The site on this target, a peptidase inhibitor from Micromonospora (possibly a single domain of it), poses a mixed chemical problem. Its strands offer backbone groups that need hydrogen-bond partners, while aromatic, aliphatic and basic side chains lie close by. A binder must cover the nonpolar surface without stranding the polar groups.

Target sequence: MRHIGTTLAGLALVGTTVLAGAPAQAAAPATTDALALSCPSTGALCLYKDAGFLNILDVLNGSASLVNTNADNAVTSVRNRGTCAYKLYRNGDRSDSPITVGPRTEISNLGTFWGLQWNDSISYAQIWC

Starting design, a 77-residue minibinder: LEEELKVFKKFMKAFDYFYSEEKIKEVLEKAMKNPKAKKLLEEHVKKMKEMMKTKDEKKEKKLMSELNKLYMQILDQ

Structure prediction before any mutation:
């Protein structure tokens, strides 16, 4: 269930001097997620919603649970821009057997590469140095 | 370099560990052209074989760290 702040973020919160005048963030094209993440050239595991590294969901700099985030069970492609491997688990408690993505390695479609059970199913990423 | 590729394939299957085919080709090509890269690849292959033989989780973790480092060193050649 994604109740990710059905509220508009920070509507009245960040009221500084020119609060209403120029909330740099609020003026962005609302429907396109103007806060686009970008995959850094080094050091991170990048997680994407769609195959072919489209619609980035998260950028991880170490181990992380995806449970209760918008990336949980939504990842279709990954880029490992780091020097360590990452184990990817389908269960947030790591009760399953993971697959491992090596350093500087990309997978453009988890489901076609490892089988459909890996599509939209990742719940935990563990850095493995 | 056919033997080294076989070891990569065995390692990937044993650990459900993925190296991209393009990066493996790059590693092998560098080893054909560069004696330093060749030495690094030989060490990488040795450690993959060692890791496939061990049951010790502490040793496995150490070997993985060494493999990651060697792999990156080859790619930097």
């Amino acid at each position: 269930m994604r109740h990710i702040g059905t509220t508009l973020a920070g509507l009245a919160l960040v009221g500084t001097t020119v609060l209403a005048g120029a909330p740099a963030q609020a003026a962005a094209p609302a429907t396109t997620d103007a806060l686009a993440l970008s995959c850094p050239s080094t050091g991170a595991l990048c997680l994407y919603k769609d195959a072919g590294f489209l619609n980035i969901l998260d950028v991880l700099n170490g181990s992380a649970s995806l449970v209760n985030t918008n990336a949980d069970n939504a990842v279709t492609s990954v880029r490992n821009r780091g020097t360590c491997a990452y184990k990817l688990y389908r269960n947030g408690d790591r009760s399953d057997s993971p697959i491992t993505v090596g350093p500087r390695t990309e997978i453009s479609n988890l489901g076609t590469f490892w089988g459909l059970q890996w599509n939209d199913s990742i719940s935990y990423a563990q850095i493995w140095c | 370099l056919e033997e080294e590729l076989k070891v990569f394939k065995k390692f990937m299957k044993a650990f459900d560990y993925f190296y991209s085919e393009e990066k493996i080709k790059e590693v092998l090509e560098k080893a054909m052209k560069n004696p330093k890269a060749k030495k690094l690849l030989e060490e990488h292959v040795k450690k993959m074989k060692e890791m496939m033989k061990t049951k010790d989780e502490k040793k496995e973790k150490k070997l993985m760290s060494e493999l990651n480092k060697l792999y990156m060193q080859i790619l930097d050649q």

All structures here are computed, so every effect on binding is a prediction rather than a measurement.

Initially, the binder's loop at positions 16–20 lies along the target segment from Ile99 to Thr105, and its fourth helix meets target Thr83, Pro103, Arg104 and Trp128. Below, residues numbered 83 or higher belong to the target, and lower numbers to the binder. Each step is compared with the working design, the best so far.

## Step 1: Position 72

Met72Gln is predicted to impair binding. Methionine, in the fourth helix, packs against target Thr83, Pro103 and Arg104, whereas the variant has no reliable pose. An amide may cover the nonpolar parts of these residues less well than a thioether.

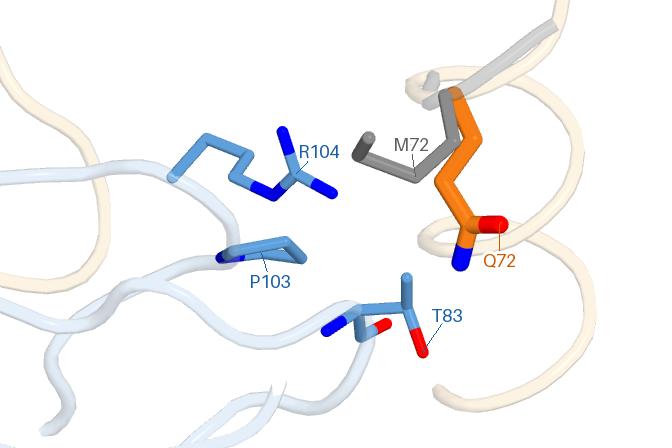
Met72Gln overlaid on the earlier pose near Thr83, Pro103 and Arg104, with the old side chain gray, the new one orange and target residues blue. Throughout, dashed lines are the polar contacts of just the one model drawn; only those that persist from model to model count as bonds in the text.

## Step 2: Positions 17 and 20

With Tyr17Trp and Ser20Arg, the modelled interface deteriorates. Tyr17 rests on target Ala85, Thr100, Gly102 and Pro103, and Ser20 on Thr105. Both replacements add bulk and may crowd the loop, but the variant's placement is too uncertain to tell.

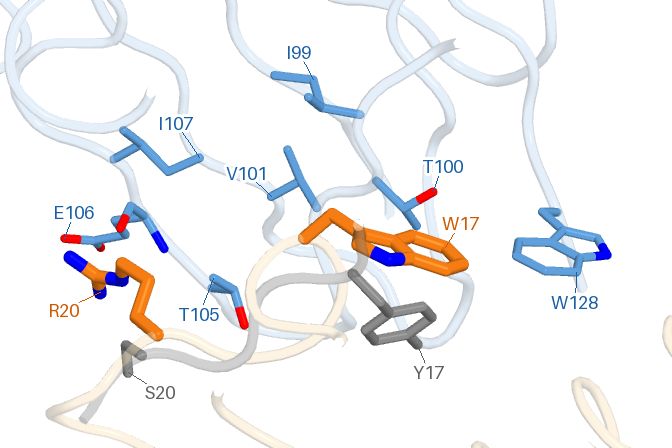
Tyr17Trp and Ser20Arg overlaid on the earlier pose near target Thr100, Thr105 and Trp128.

## Step 3: Positions 19 and 20

Tyr19Gln with Ser20Gln is inferior by the score. Tyr19 only grazes target Pro103 and Thr105, while Ser20 sits against Thr105. No dependable complex emerges, and the loss of a ring cannot be separated from the enlargement of the serine.

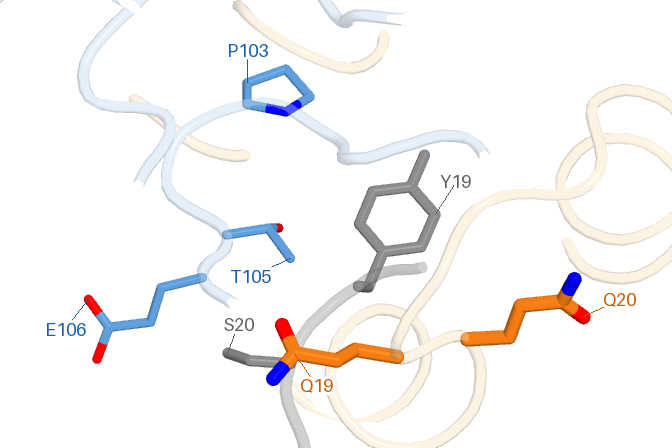
Tyr19Gln and Ser20Gln beside target Pro103, Thr105 and Glu106.

## Step 4: Positions 17 and 18

Together, Tyr17Asn and Phe18Met are predicted to impair binding. Phe18 forms backbone-to-backbone hydrogen bonds with target Thr100 and Gly102 and packs against Thr105, Ile107, Phe113 and Trp114. Removing neighboring rings reduces the loop's nonpolar surface, which may be why the variant cannot be placed reliably.

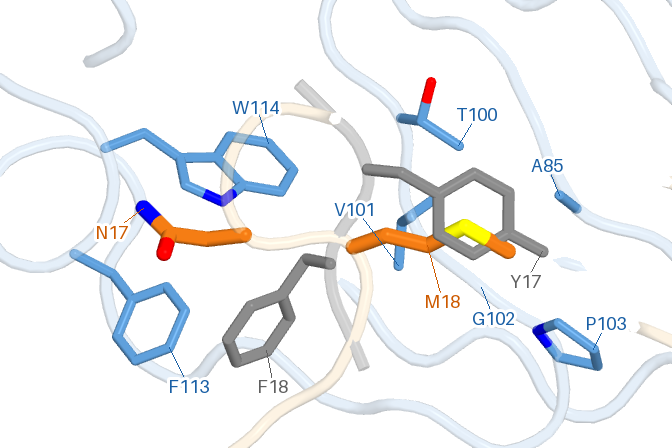
Tyr17Asn and Phe18Met among target Ala85, Thr100, Phe113 and Trp114.

## Step 5: Position 18

With Phe18Met alone, the modelled interface improves, and this variant becomes the working design. Methionine keeps the backbone bonds and the packing on target Thr105 and Phe113, but loses Ile107 and Trp114. The contacts do not explain the gain, though the result points to Asn17 as the liability in step 4.

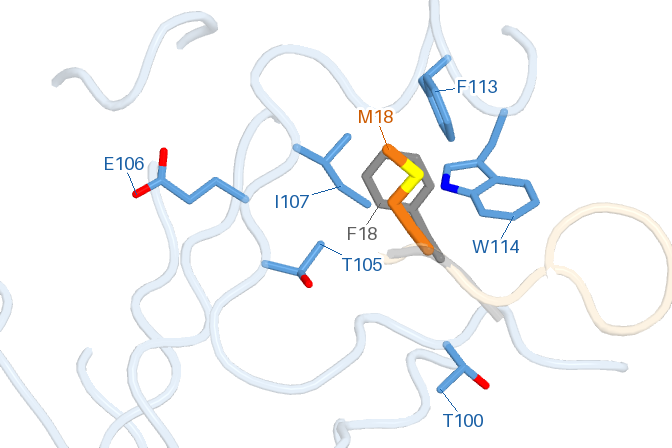
Phe18Met near target Thr105, Ile107, Phe113 and Trp114.

## Step 6: Positions 17 and 23

Tyr17Gln plus Lys23Glu is far inferior by the score. The first removes the ring from target Ala85, Thr100 and Gly102. The second reverses a charge in the binder's second helix, at the fringe of Arg104. No credible pose results, and either could be responsible.

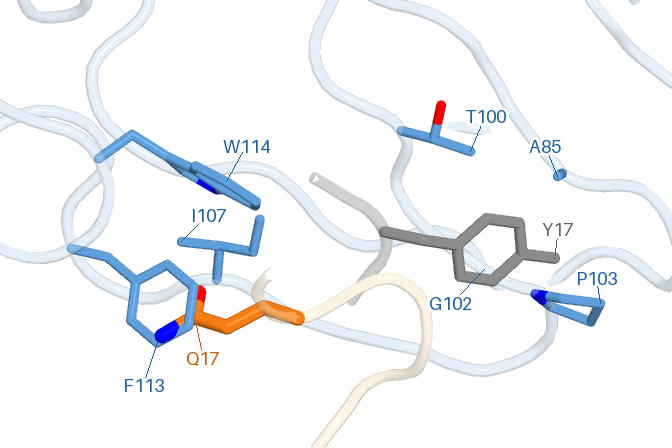
Tyr17Gln overlaid on the earlier pose near target Ala85, Thr100 and Gly102.

## Step 7: Positions 18 and 64

Met18Gln and Met64Asp are predicted to improve binding greatly, and both are carried forward. Gln18 keeps the backbone bonds and regains packing on target Ile107 and Trp114. In the fourth helix, Met64 only packs against Trp128, whereas Asp64 adds a hydrogen bond to it and a salt bridge to Lys87. Binder Ser65 also bonds to Trp128, while Tyr17 loses Ala85. Fuller packing and new polar pairing may both contribute.

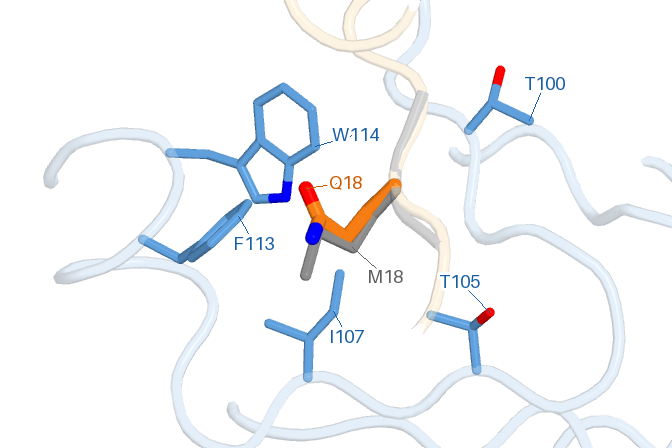
Met18Gln among target Thr100, Thr105, Ile107, Phe113 and Trp114.

## Step 8: Positions 16 and 20

The modelled interface deteriorates sharply with Asp16Asn and Ser20Gly. Asn16 retains target Ile99 and the backbone bond to Thr100 but loses Trp114. Gly20 gives up serine's backbone hydrogen bond to Thr105. Binder Tyr19 gains such a bond and Lys23 meets Arg104, but Gln18 loses its Thr105 packing and Ser65 its Trp128 bond. Glycine's flexibility may loosen the loop, although neither replacement is isolated.

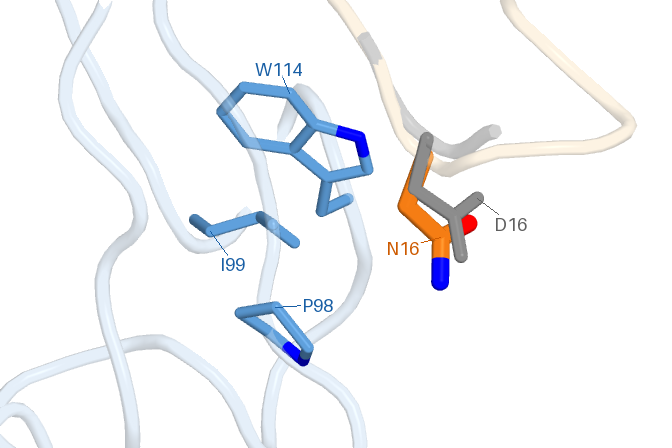
Asp16Asn beside target Pro98, Ile99 and Trp114.

## Step 9: Position 61

Lys61Pro is predicted to impair binding severely. Lysine lies against target Trp128, and the variant has no trustworthy pose. Proline lacks a backbone NH and may distort the fourth helix, in addition to removing that contact.

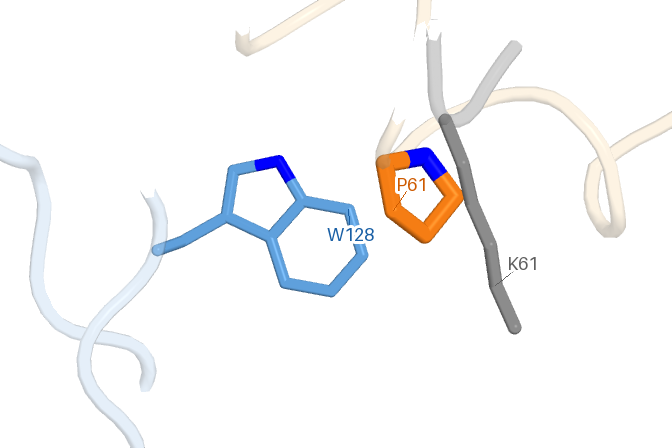
Lys61Pro overlaid on the earlier pose beside target Trp128.

## Step 10: Positions 17 and 18

The combination of Tyr17Gln and Gln18Tyr is far inferior by the score, and its position on the target is unresolved. The swap takes a ring away from target Thr100 and Gly102 and puts one where glutamine meets Ile107, Phe113 and Trp114. Every variant with an amide at 17 has fared poorly, though always alongside another replacement.

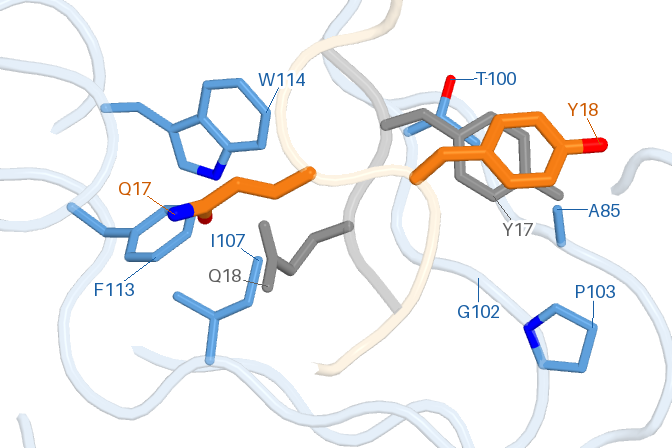
Tyr17Gln and Gln18Tyr overlaid on the earlier pose near target Thr100, Gly102, Phe113 and Trp114.

## Step 11: Position 16

Asp16Gly causes the modelled interface to deteriorate markedly. The backbone bond to target Thr100 survives, but packing on Ile99 and Trp114 disappears, as does the bond from binder Ser65 to Trp128. Backbone pairing alone seems insufficient, and the aspartate side chain may also steady the loop.

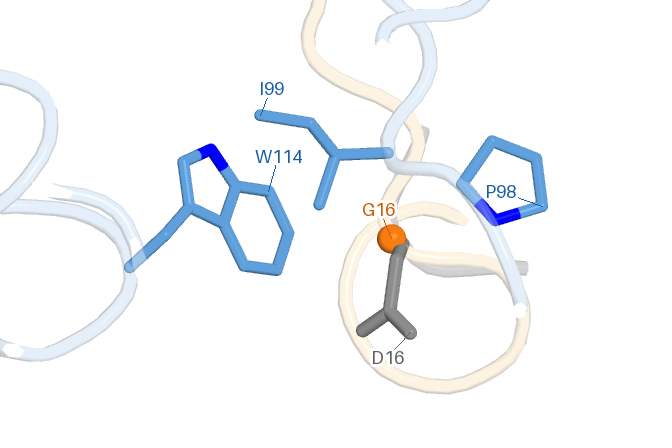
Asp16Gly near target Pro98, Ile99 and Trp114.

## Step 12: Position 19

A large loss of binding is predicted for Tyr19Thr, which yields no reliable complex. Tyrosine's marginal contact with target Pro103 and Thr105 does not account for this. Its ring may instead support the loop's shape.

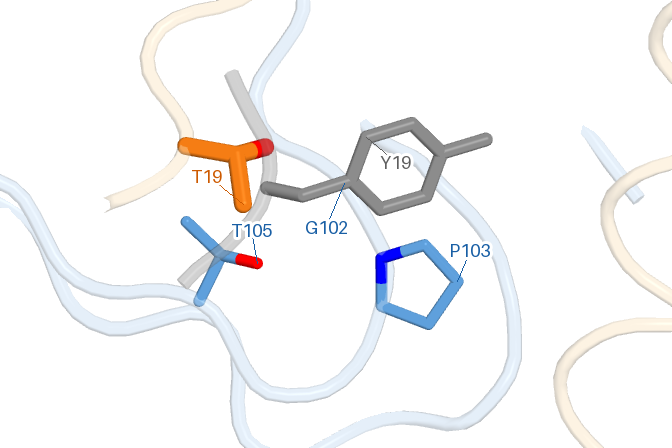
Tyr19Thr overlaid on the earlier pose near target Gly102, Pro103 and Thr105.

## Step 13: Position 20

Ser20Asp is far inferior by the score. Serine makes a backbone hydrogen bond to target Thr105, while the variant cannot be positioned with confidence. Since arginine, glutamine and glycine also appear only in poorer variants, serine's small, neutral side chain may suit this spot particularly well.

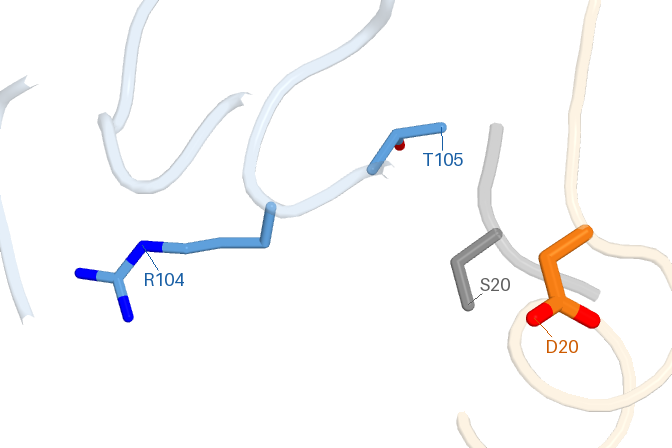
Ser20Asp overlaid on the earlier pose beside target Arg104 and Thr105.

## Step 14: Positions 18 and 19

With Gln18Glu and Tyr19Glu, the modelled interface deteriorates greatly, leaving no dependable pose. A charge at 18 could be costly to bury against target Ile107, Phe113 and Trp114. However, step 12 suggests that losing Tyr19 could be enough by itself.

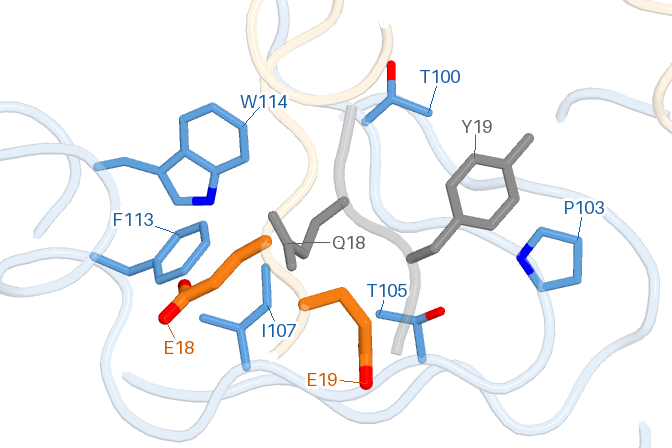
Gln18Glu and Tyr19Glu overlaid on the earlier pose near target Pro103, Thr105, Phe113 and Trp114.

## Step 15: Position 23

Lys23Arg is predicted to impair binding strongly, and the variant's placement is uncertain. Lysine merely brushes target Arg104 and the charge is unchanged, so the contacts offer no explanation. This sensitivity also cautions against blaming step 6 on position 17 alone.

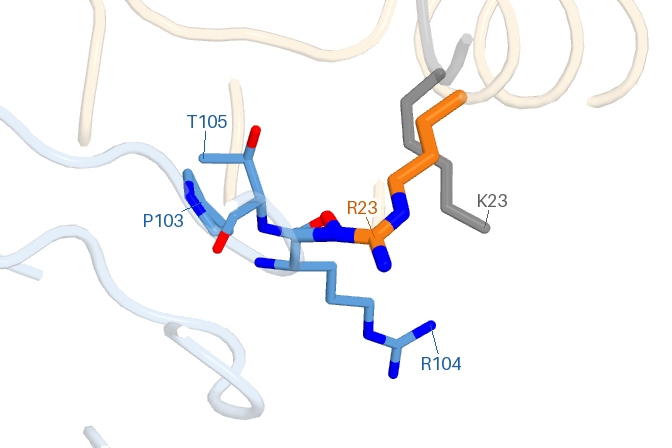
Lys23Arg overlaid on the earlier pose near target Pro103, Arg104 and Thr105.

## Step 16: Positions 17 and 64

Tyr17Phe with Asp64Asn is superior by the score and becomes the working design. Phe17 keeps target Thr100 and Gly102 and adds Ala85 and Trp128. Asn64 gives up the Lys87 salt bridge but still packs on Trp128 and now hydrogen-bonds to its backbone. Binder Met51 also reaches Trp128, while Lys61 and Ser65 lose their interactions with it and Met72 leaves Pro103. Dropping the hydroxyl may let the ring settle better, but the credit is shared. The salt bridge appears dispensable.

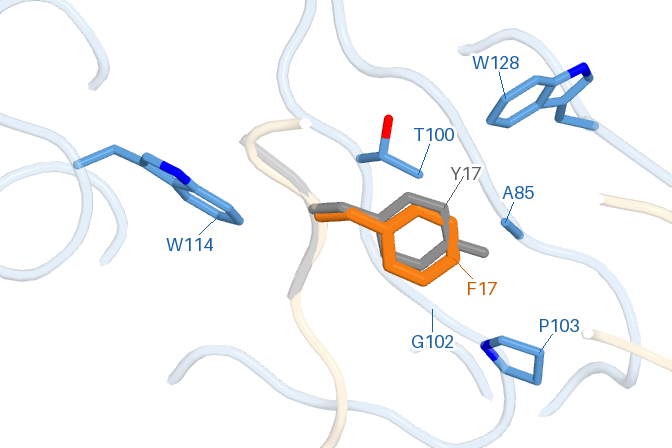
Tyr17Phe among target Ala85, Thr100, Gly102 and Trp128.

## Step 17: Position 61

The modelled interface improves with Lys61Glu, which is retained. Lysine by now scarcely reaches target Trp128, whereas glutamate packs against it and forms a hydrogen bond. Binder Asn68 also gains contact with Cys84. A carboxylate is a good hydrogen-bond acceptor, which plausibly explains the gain.

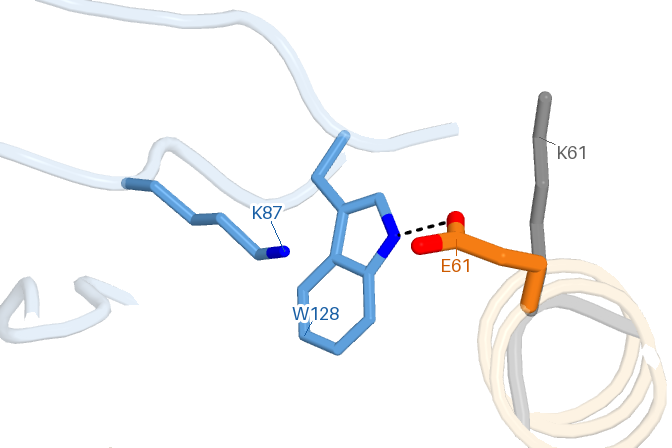
Lys61Glu near target Lys87 and Trp128.

## Step 18: Positions 18 and 61

Gln18Phe and Glu61Met are predicted to impair binding substantially. Phe18 preserves glutamine's packing and its bonds to target Thr100 and Gly102, but lacks its backbone hydrogen bond to Thr105. Met61 packs on Trp128 without bonding to it. Binder Phe17 and Met51 also lose Trp128, and Asn64 its bond there, while Ser65 gains a bond to the Cys129 backbone. Nonpolar contact seems a poor substitute for the lost interactions, though the two effects cannot be separated.

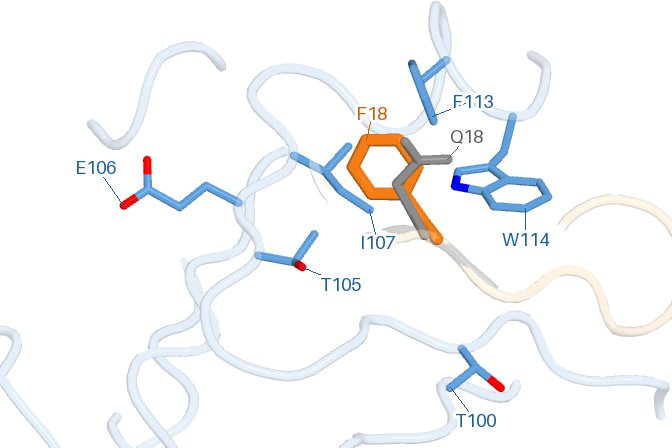
Gln18Phe among target Thr105, Ile107, Phe113 and Trp114.

## What the predictions favor

The best design is that of step 17, carrying Tyr17Phe, Phe18Gln, Lys61Glu and Met64Asn. It is far superior to the start by the score, and its interface is modelled with confidence.

Final design: LEEELKVFKKFMKAFDFQYSEEKIKEVLEKAMKNPKAKKLLEEHVKKMKEMMKTKDEKKEEKLNSELNKLYMQILDQ

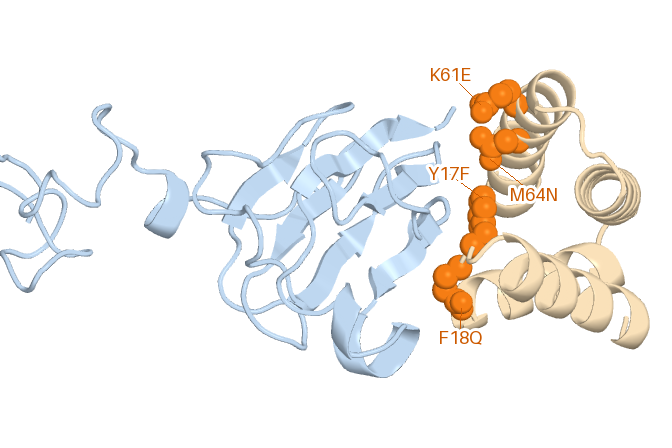
The final complex, with the target pale blue, the binder pale orange and side chains that differ from the start as orange spheres.

In the binder's loop, the predictions favor backbone pairing with target Thr100 and Gly102, supported by specific side chains. These are aspartate at 16 against Ile99, a phenyl ring at 17 between Ala85 and Trp128, and neutral, flexible glutamine at 18 against Ile107, Phe113 and Trp114. Tyr19 and Ser20 complete the loop at Pro103 and Thr105.

Around target Trp128, they favor packing combined with hydrogen bonding, supplied by binder Glu61, Asn64 and Asn68, with Met51 adding nonpolar cover. Further along the fourth helix, Tyr71 rests on Pro103, and methionine at 72 suits Thr83 and Arg104.

Single replacements argue against glycine at 16, threonine at 19, aspartate at 20, arginine at 23, proline at 61 and glutamine at 72. Paired replacements suggest, less firmly, avoiding amides or tryptophan at 17, a ring or negative charge at 18, and a purely nonpolar side chain at 61.